One small serine on a helix of the target is touched by all three binding loops (CDRs) of the starting nanobody. The target is an Rrf2 family transcriptional regulator from Candidatus Magasanikbacteria, possibly just one domain of it.

Target sequence: MFLINKQVDYAVQFLLVLASLPKKESLSLRIFSQNRNISFLFLQKIARALKAAGFIDASKGVRGGYFLKVDSQEITLKTVVEALEGKYNALACMKDSYDCPVTQLCLSKNVLSQVQMDILHTMEKYTLSKMATYK

Starting nanobody: QVQLQESGGGLVQAGGSLRLSCAASGRTDSIIVMGWFRQAPGKEREFVAAILWSLGFTNYADSVKGRFTISRDNAKNTVYLQMNSLKPEDTAVYYCAARNRLVAHSSYDYWGQGTQVTVSS

Predicted structure:
């Protein structure tokens, strides 16, 4: 199972570019799409999810575009994944709404819960600023 | 600490071209954005161009779009500013700058000493 997919990758790239812009500047999705050779429709889906998560907002006016709404220190790989894919669960039975008939006897749930916590902890260490240092 | 050294400034006639270089040294692995600013006599320092190091994404001030091109050489930790179709209004001290933080609307953390560009009419 791959946690980091194209959607997460493109979202991180988009957020990195937004965070690098000068004051009062926004970024057109079409310009970003052309620059990175990414489908415009796919980026619209990503932008919708990131806006719903409160990371970005649309700029008003004829030029349009998006700008970063929060401090880049508040954005992590964990929060980006959660914005795009929902809360990470290693097993269906770890979801709040799932009733597992073997919960009290499930060794696999205990081990995989610990693995899930370790993965989430690792993803939380990667702030947008830290991810920007990787070349 | 990051140290920045500009070079390539000088005198050029209007319509001419000039290429500035900025070599970064020290803790260059922490650099996220590099860019160019300029300051004409009696004016405030103004943004010219920047490049996001990780992705190579570039951004330009409106006054220089289509005439100036920022680029990078990762192996040499160097950014370049190719300035074409120069105008007397481009006369300024040009400063290289670097950011090691991605905070929205943040200022640049490191600055070079500047290099003079003079465009004669």
């Amino acid at each position: 199972m791959f946690l980091i997919n194209k959607q997460v990758d493109y979202a991180v790239q988009f957020l990195l570019v937004l965070a690098s812009l000068p004051k009062k500047e926004s970024l057109s999705l079409r310009i970003f799409s052309q620059n990175r050779n990414i489908s415009f429709l796919f980026l619209q889906k990503i932008a919708r999810a990131l806006k719903a998560a409160g990371f970005i907002d649309a700029s008003k006016g004829v030029r349009g575009g998006y700008f970063l709404k929060v401090d880049s220190q508040e954005i992590t790989l964990k929060t980006v994944v959660e914005a795009l894919e929902g809360k990470y669960n290693a097993l269906a039975c770890m979801k709040d709404s799932y009733d597992c008939p073997v919960t009290q006897l499930c060794l696999s749930k205990n081990v995989l819960s610990q693995v899930q916590m370790d993965i989430l902890h690792t993803m939380e260490k990667y702030t947008l600023s830290k991810m920007a240092t990787y070349k | 600490q990051v140290q920045l050294q500009e070079s390539g400034g000088g005198l050029v006639q209007a319509g001419g071209s000039l290429r500035l270089s900025c070599a970064a040294s020290g803790r260059t692995d922490s650099i996220i954005v590099m860019g160019w600013f300029r300051q004409a006599p009696g004016k405030e320092r103004e943004f010219v161009a920047a490049i996001l190091w990780s992705l190579g994404f570039t951004n330009y001030a409106d006054s220089v779009k289509g005439r100036f091109t920022i680029s990078r050489d990762n192996a040499k930790n160097t950014v370049y500013l190719q300035m074409n179709s120069l105008k007397p209004e481009d006369t300024a001290v040009y400063y290289c700058a670097a950011r090691n933080r991605l905070v929205a609307h943040s200022s640049y953390d490191y600055w070079g000493q500047g290099t003079q560009v003079t465009v004669s009419s």

All structures and binding effects here are computed, not measured. Numbering runs sequentially along each chain, without an antibody scheme. Every substitution is in the binder, and each step is compared with the reference, the best design so far.

What do Ser30 to Leu and Arg99 to Asn do to binding? They are predicted to weaken it greatly. In CDR3, Arg99 hydrogen-bonds to the backbone of target Ala19 and Ser20, while Ser30 in CDR1 has no steady partner. The variant has no reliable pose, perhaps because asparagine cannot reach as far.

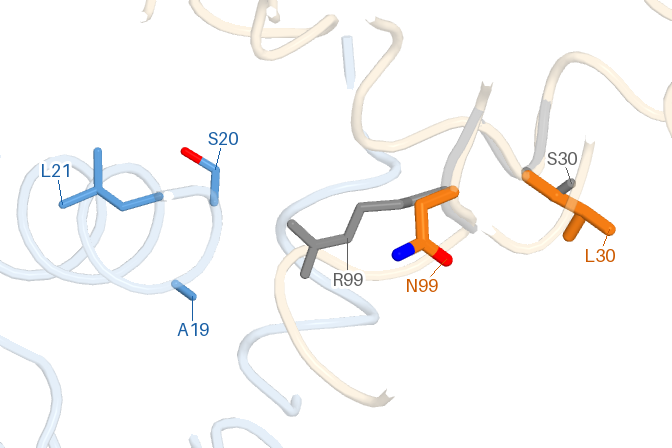
Arg99 to Asn and Ser30 to Leu, overlaid on the reference pose by target Ala19 and Ser20, with old side chains gray, new ones orange and target residues blue. These views use one predicted model apiece and draw its polar contacts as dashes; the text counts only contacts that most of the models share.

Should you prioritize Trp53 to Leu, Asn100 to Asp and His105 to Tyr? No, predicted binding falls steeply. Trp53 in CDR2 rests against target Lys135, His105 grazes target Lys23, and Asn100 has no regular contact. The variant's placement is uncertain, and no single substitution can be blamed.

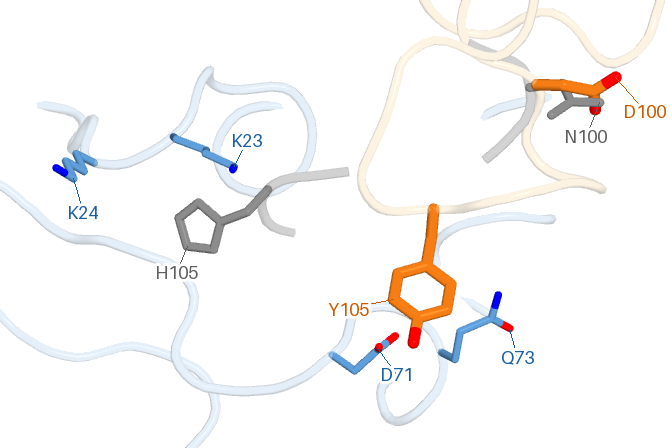
His105 to Tyr and Asn100 to Asp, overlaid near target Lys23 and Asp71.

Do Phe57 to Glu and Asn59 to Tyr gain or lose affinity? They lose predicted affinity. In CDR2, Phe57 lies against target Val17, Leu27 and Asn35, while Asn59 brushes target Leu21 and Pro22. No dependable pose emerges, and a charge plausibly suits the largely greasy Phe57 patch poorly.

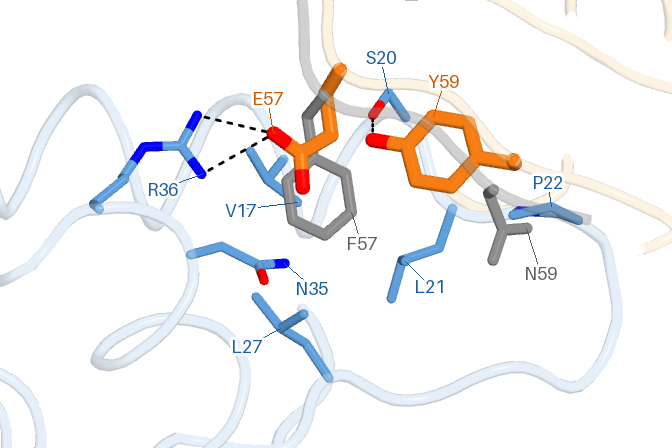
Phe57 to Glu and Asn59 to Tyr near target Val17, Leu27 and Pro22.

Is the variant with Ile31 to Leu and Leu55 to Asp a poorer binder? Yes, far poorer in the prediction. Ile31 has no steady partner, but Leu55 in CDR2 nestles against target Gln13 and Leu16, its backbone hydrogen-bonding to target Arg36. The pose becomes uncertain, possibly because aspartate lacks leucine's nonpolar surface.

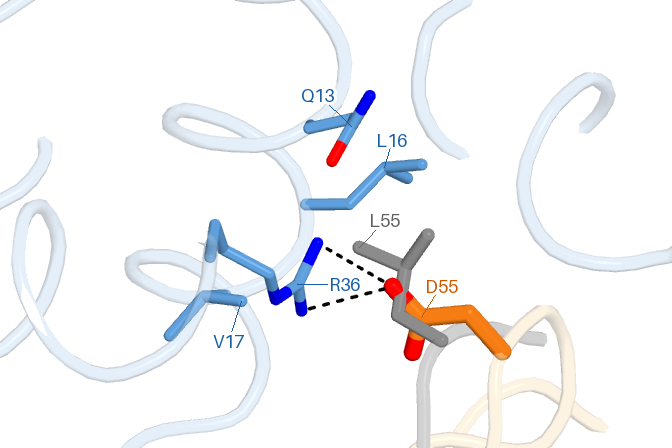
Leu55 to Asp near target Gln13, Leu16 and Arg36.

Which direction does binding move with Ser30 to Asp, Ile32 to Leu and Leu52 to Trp? Sharply downward, as modelled. Ser30 lies free, Ile32 meets target Ala132 and Thr133, and Leu52 fits against target Leu16, Val17 and Ser20. Tryptophan may crowd that helix, though there is no trustworthy pose to check.

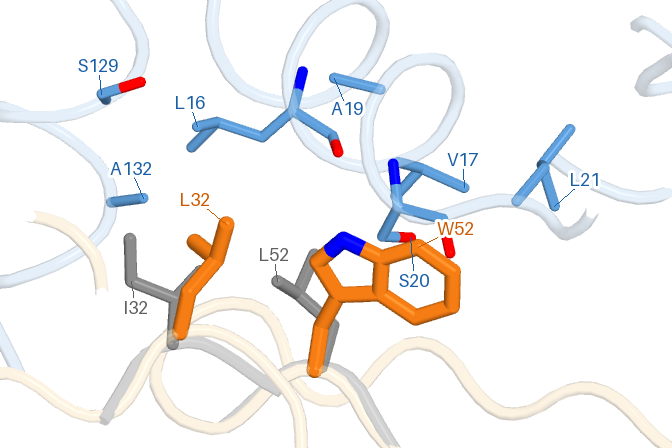
Leu52 to Trp and Ile32 to Leu, overlaid near target Val17, Ser20 and Ala132.

Suppose someone swapped Leu55 to Tyr and Arg99 to Ile: would that be an upgrade? No, a large predicted downgrade. Isoleucine cannot make arginine's side-chain hydrogen bonds, and tyrosine may fit poorly beside target Leu16. Either could explain why the variant finds no settled position.

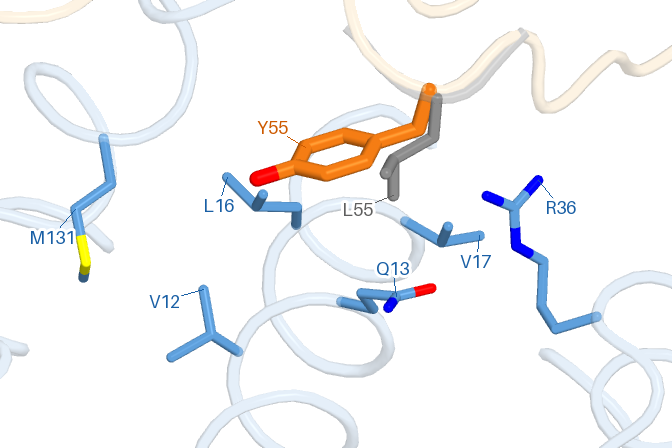
Leu55 to Tyr, overlaid near target Gln13, Leu16 and Arg36.

What do Leu55 to Val, Phe57 to Tyr and Leu102 to Tyr do to binding? They weaken predicted binding severely. Leu102 in CDR3 sits among target Ala19, Ser20 and Ala132, with a backbone hydrogen bond to target Ser72. Three packing residues change shape together, so the loss of a reliable pose cannot be traced to one.

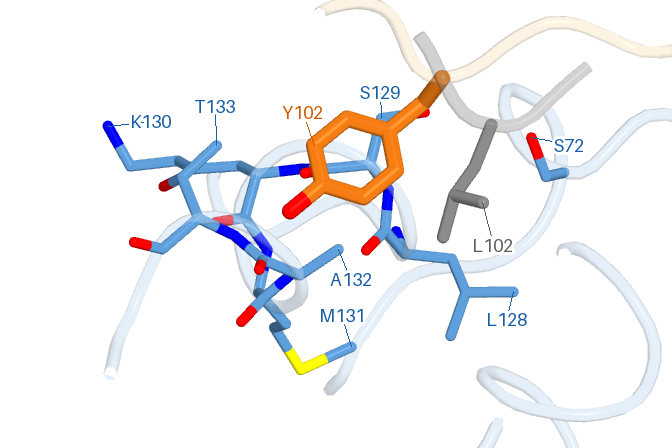
Leu102 to Tyr, overlaid near target Ser72, Leu128 and Ala132.

Should you prioritize Arg101 to Ser and Val103 to Ser? Yes, predicted binding rises. Val103 only skims target Asp71, Ser72 and Gln73, whereas Ser103 hydrogen-bonds to Asp71 and, through its backbone, to Ser72. A hydroxyl seems to suit this polar edge. Ser101 grazes target Ser129, where arginine had no steady contact.

Binder Ile32 also gains target Ser129 and Leu102 gains target Leu128, although Arg99 lets go of target Ala19. Both serines enter the reference.

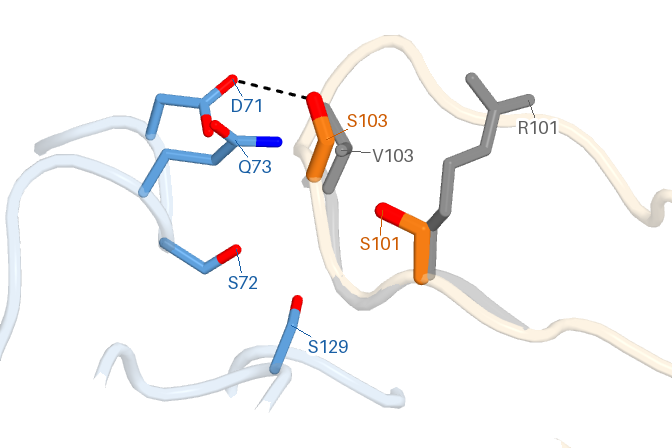
Val103 to Ser and Arg101 to Ser near target Asp71, Ser72, Gln73 and Ser129.

Do Ile32 to Trp and Leu102 to Ala gain or lose affinity? They lose a great deal of predicted affinity. Leu102 now bridges two target helices, from Ala19 and Ser20 to Leu128, Ser129 and Ala132. Alanine probably leaves a gap, while tryptophan may crowd target Thr133. No convincing pose remains.

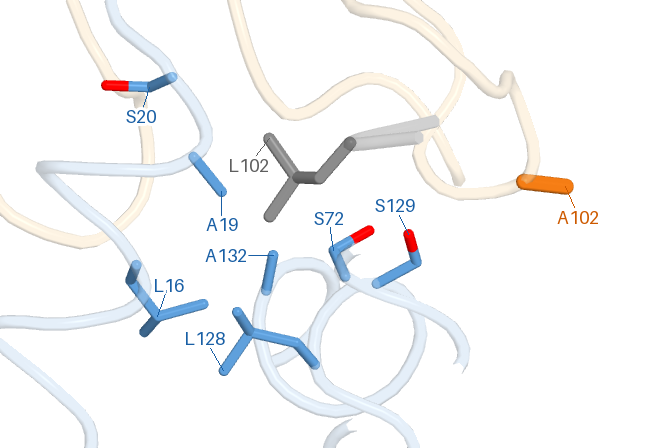
Leu102 to Ala, overlaid near target Ala19, Ser20 and Leu128.

Is the variant with Ile32 to Leu and Ser107 to Gly a poorer binder? No, it is predicted to be equivalent. Leucine, similar in size, covers the same target Ser129, Ala132 and Thr133, and position 107 stays out of contact. Binder Arg99 and Ser103 gain hydrogen bonds while Leu102 loses target Ala132. The reference stands.

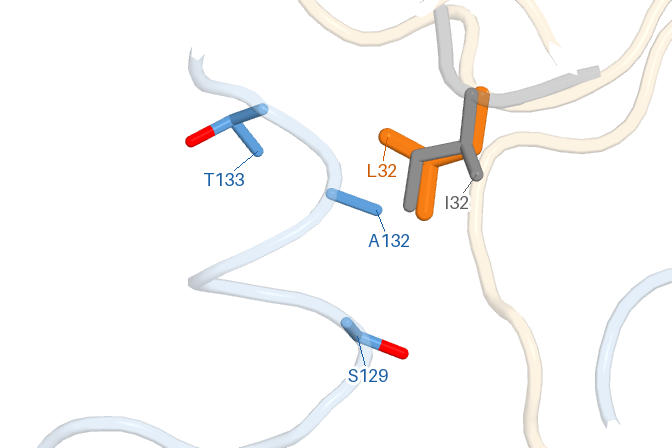
Ile32 to Leu beside target Ser129, Ala132 and Thr133.

Which direction does binding move with Thr58 to Pro and Ala104 to Tyr? Upward, by prediction. Tyr104 keeps alanine's backbone hydrogen bond to target Asp71 and adds packing against it. Pro58 lightly touches target Asn35, unlike threonine, and may stiffen CDR2. Either could help, and both are carried forward.

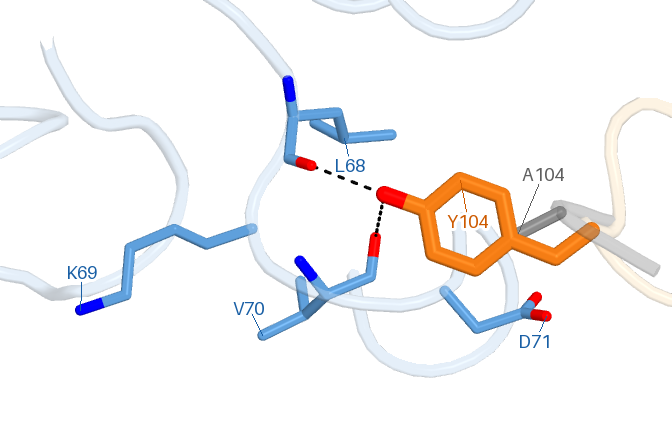
Ala104 to Tyr near target Lys69, Val70 and Asp71.

Suppose someone swapped His105 to Tyr and Ser107 to Gly: would that be an upgrade? No, more of a wash in predicted binding. Tyr105 presses on target Asp71, which histidine only grazed, but Tyr104 loses its packing there, suggesting a simple trade. Gly107 has no steady partner, and neither substitution is kept.

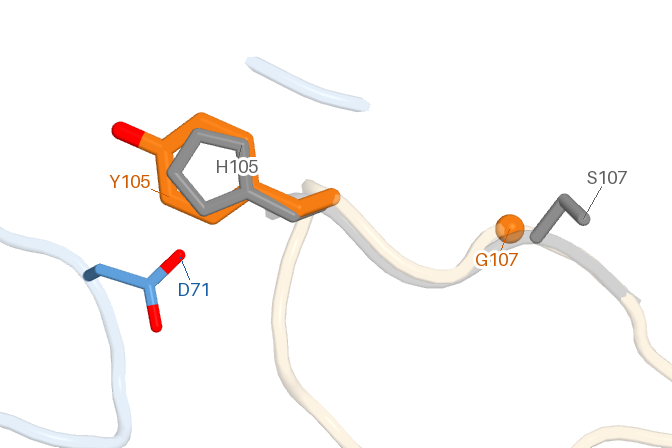
His105 to Tyr and Ser107 to Gly with target Asp71.

What do Leu55 to Asn and Phe57 to Val do to binding? They are expected to weaken it drastically. Leu55 now leans on target Gln13 and Arg36, and Phe57 spans target Val17, Leu27, Phe32 and Asn35. Both replacements offer less nonpolar surface, which may be why no clear pose survives.

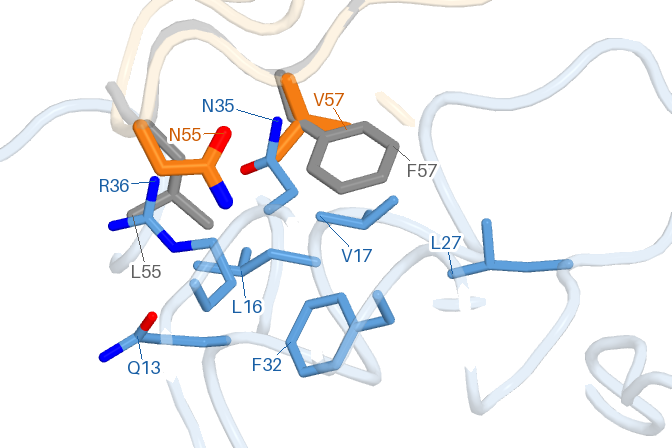
Phe57 to Val and Leu55 to Asn, overlaid near target Val17, Phe32 and Arg36.

Should you prioritize Ile32 to Leu, Trp53 to Leu and His105 to Tyr? Yes, computed binding rises. Leu53 settles against target Lys135, with which Trp53 no longer had steady contact. Leu32 and Tyr105 keep their predecessors' contacts. Binder Asp29 gains a backbone hydrogen bond to Lys135, framework Asn74 meets the same lysine, and Ser54 reaches target Ala132.

The smaller Leu53 may let the target's tail sit closer, but no variant isolates it. All three join the reference. Two were also in the second step, which casts suspicion on Asn100 to Asp there, although the background differed.

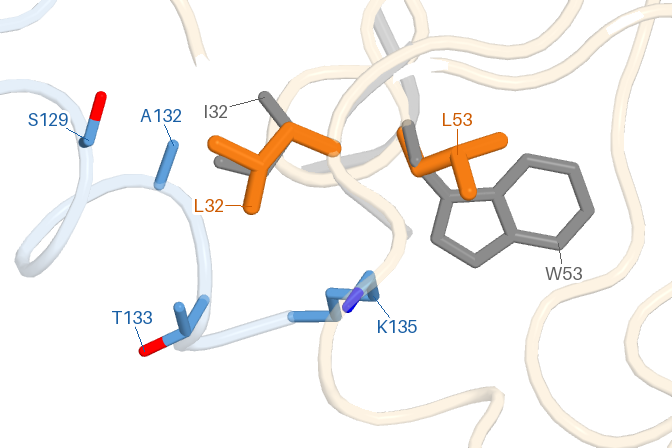
Ile32 to Leu and Trp53 to Leu near target Ala132, Thr133 and Lys135.

Do Asp29 to Glu, Ile31 to Asn and Leu55 to Ile gain or lose affinity? They lose predicted affinity heavily. Asp29 and Ile31 both make backbone hydrogen bonds to target Lys135, and Leu55 contacts target Gln13, Leu16 and Arg36. The pose turns unreliable, perhaps because CDR1 shifts or isoleucine branches in the wrong place.

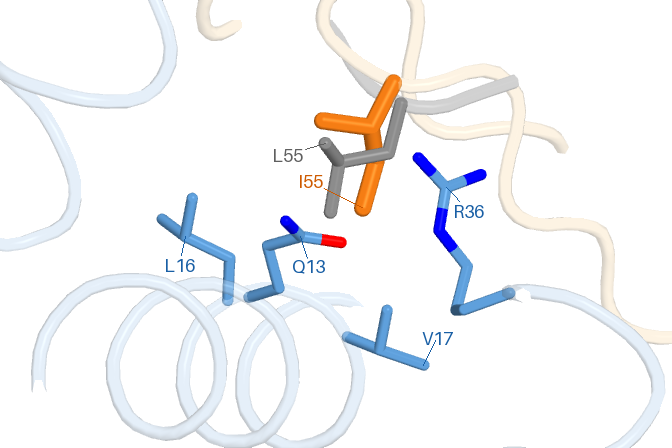
Leu55 to Ile, overlaid near target Gln13, Leu16 and Arg36.

Is the variant with Gly56 to Asp, Asn100 to Lys and Ser107 to Gly a poorer binder? No, it is modelled as about equal. None of these positions holds the target before or after. Binder Asp29 and Asn74 lose target Lys135, and Ser103 loses a hydrogen bond to target Gln73, without evident cost. The reference stays.

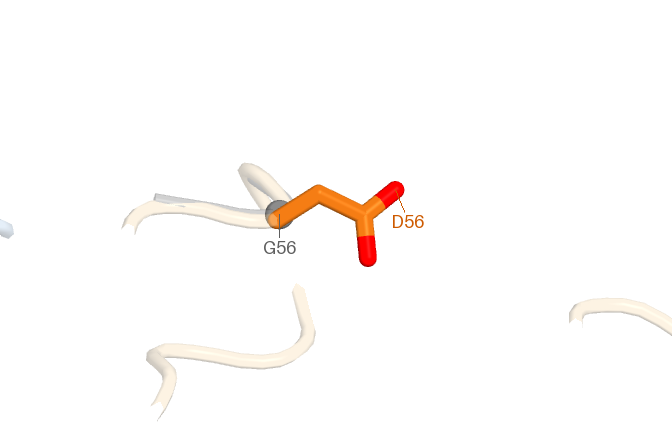
Gly56 to Asp, with no target residue close enough to draw.

Which direction does binding move with Leu55 to Gln and Tyr104 to His? Downward, in the prediction. Gln55 keeps the backbone hydrogen bond to target Arg36 but loses leucine's packing against Gln13, Leu16 and Arg36. His104 retains its backbone bond to target Asp71 and packs there instead of on target Lys23. Binder Val33 also leaves target Ser20. Lost nonpolar contact is a likely cause.

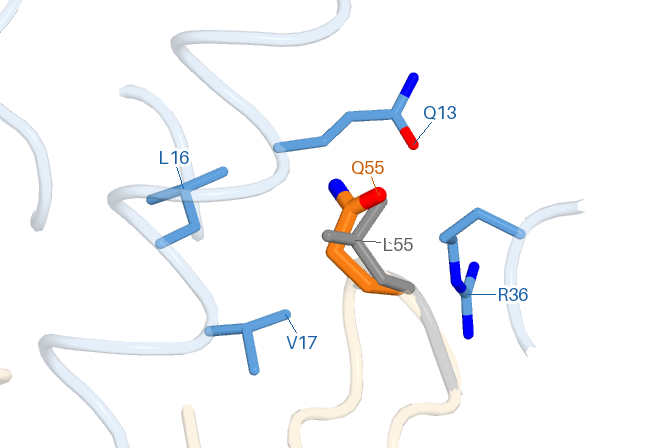
Leu55 to Gln near target Gln13, Leu16 and Arg36.

Suppose someone swapped Met34 to Thr and Ser106 to Glu: would that be an upgrade? No, predicted binding holds steady. Neither position has a lasting target contact with either side chain, and the reference is unchanged.

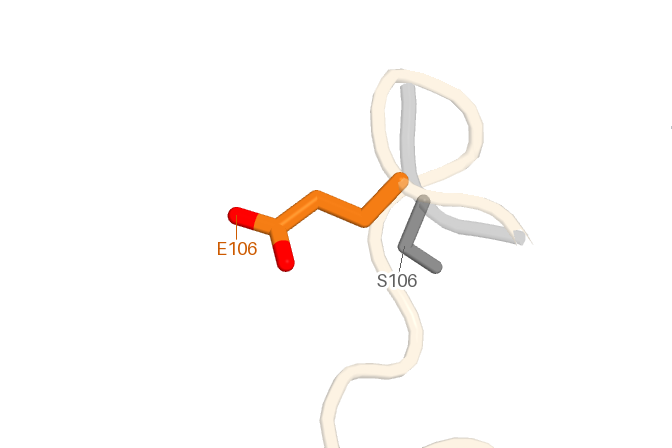
Ser106 to Glu, with no target residue near enough to show.

The best design carries Ile32 to Leu, Trp53 to Leu, Thr58 to Pro, Arg101 to Ser, Val103 to Ser, Ala104 to Tyr and His105 to Tyr. It is predicted to bind far better than the start, with a confidently modelled interface.

Final nanobody: QVQLQESGGGLVQAGGSLRLSCAASGRTDSILVMGWFRQAPGKEREFVAAILLSLGFPNYADSVKGRFTISRDNAKNTVYLQMNSLKPEDTAVYYCAARNSLSYYSSYDYWGQGTQVTVSS

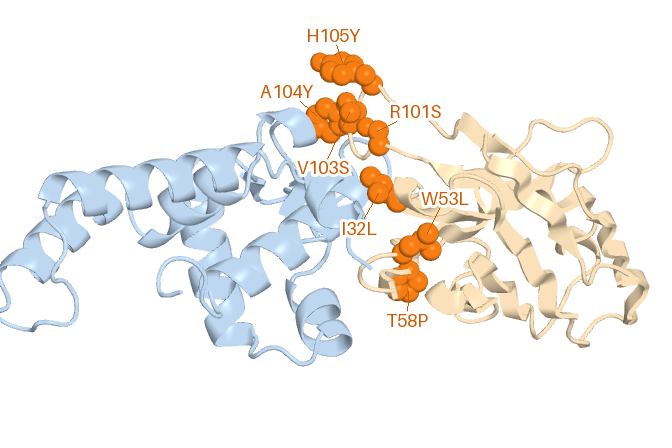
The final complex, with the target pale blue, the binder pale orange and side chains that differ from the start as orange spheres.

The predictions favor a nonpolar core: binder Leu52, Leu55 and Phe57 over the target surface around Leu16, Val17 and Leu27, and Leu102 bridging target Ala19 and Leu128. At the edges, they favor a small hydrogen-bonding side chain at 103 and tyrosine at 104 by target Asp71, leucine or isoleucine at 32 by target Thr133, and leucine at 53 by target Lys135.

They argue against adding charge or polarity to the core, resizing its side chains or replacing Arg99. Even valine and isoleucine at 55 appear only in variants predicted to bind much worse. Each of these cautions rests on substitutions made in combination, so no single one is proven responsible.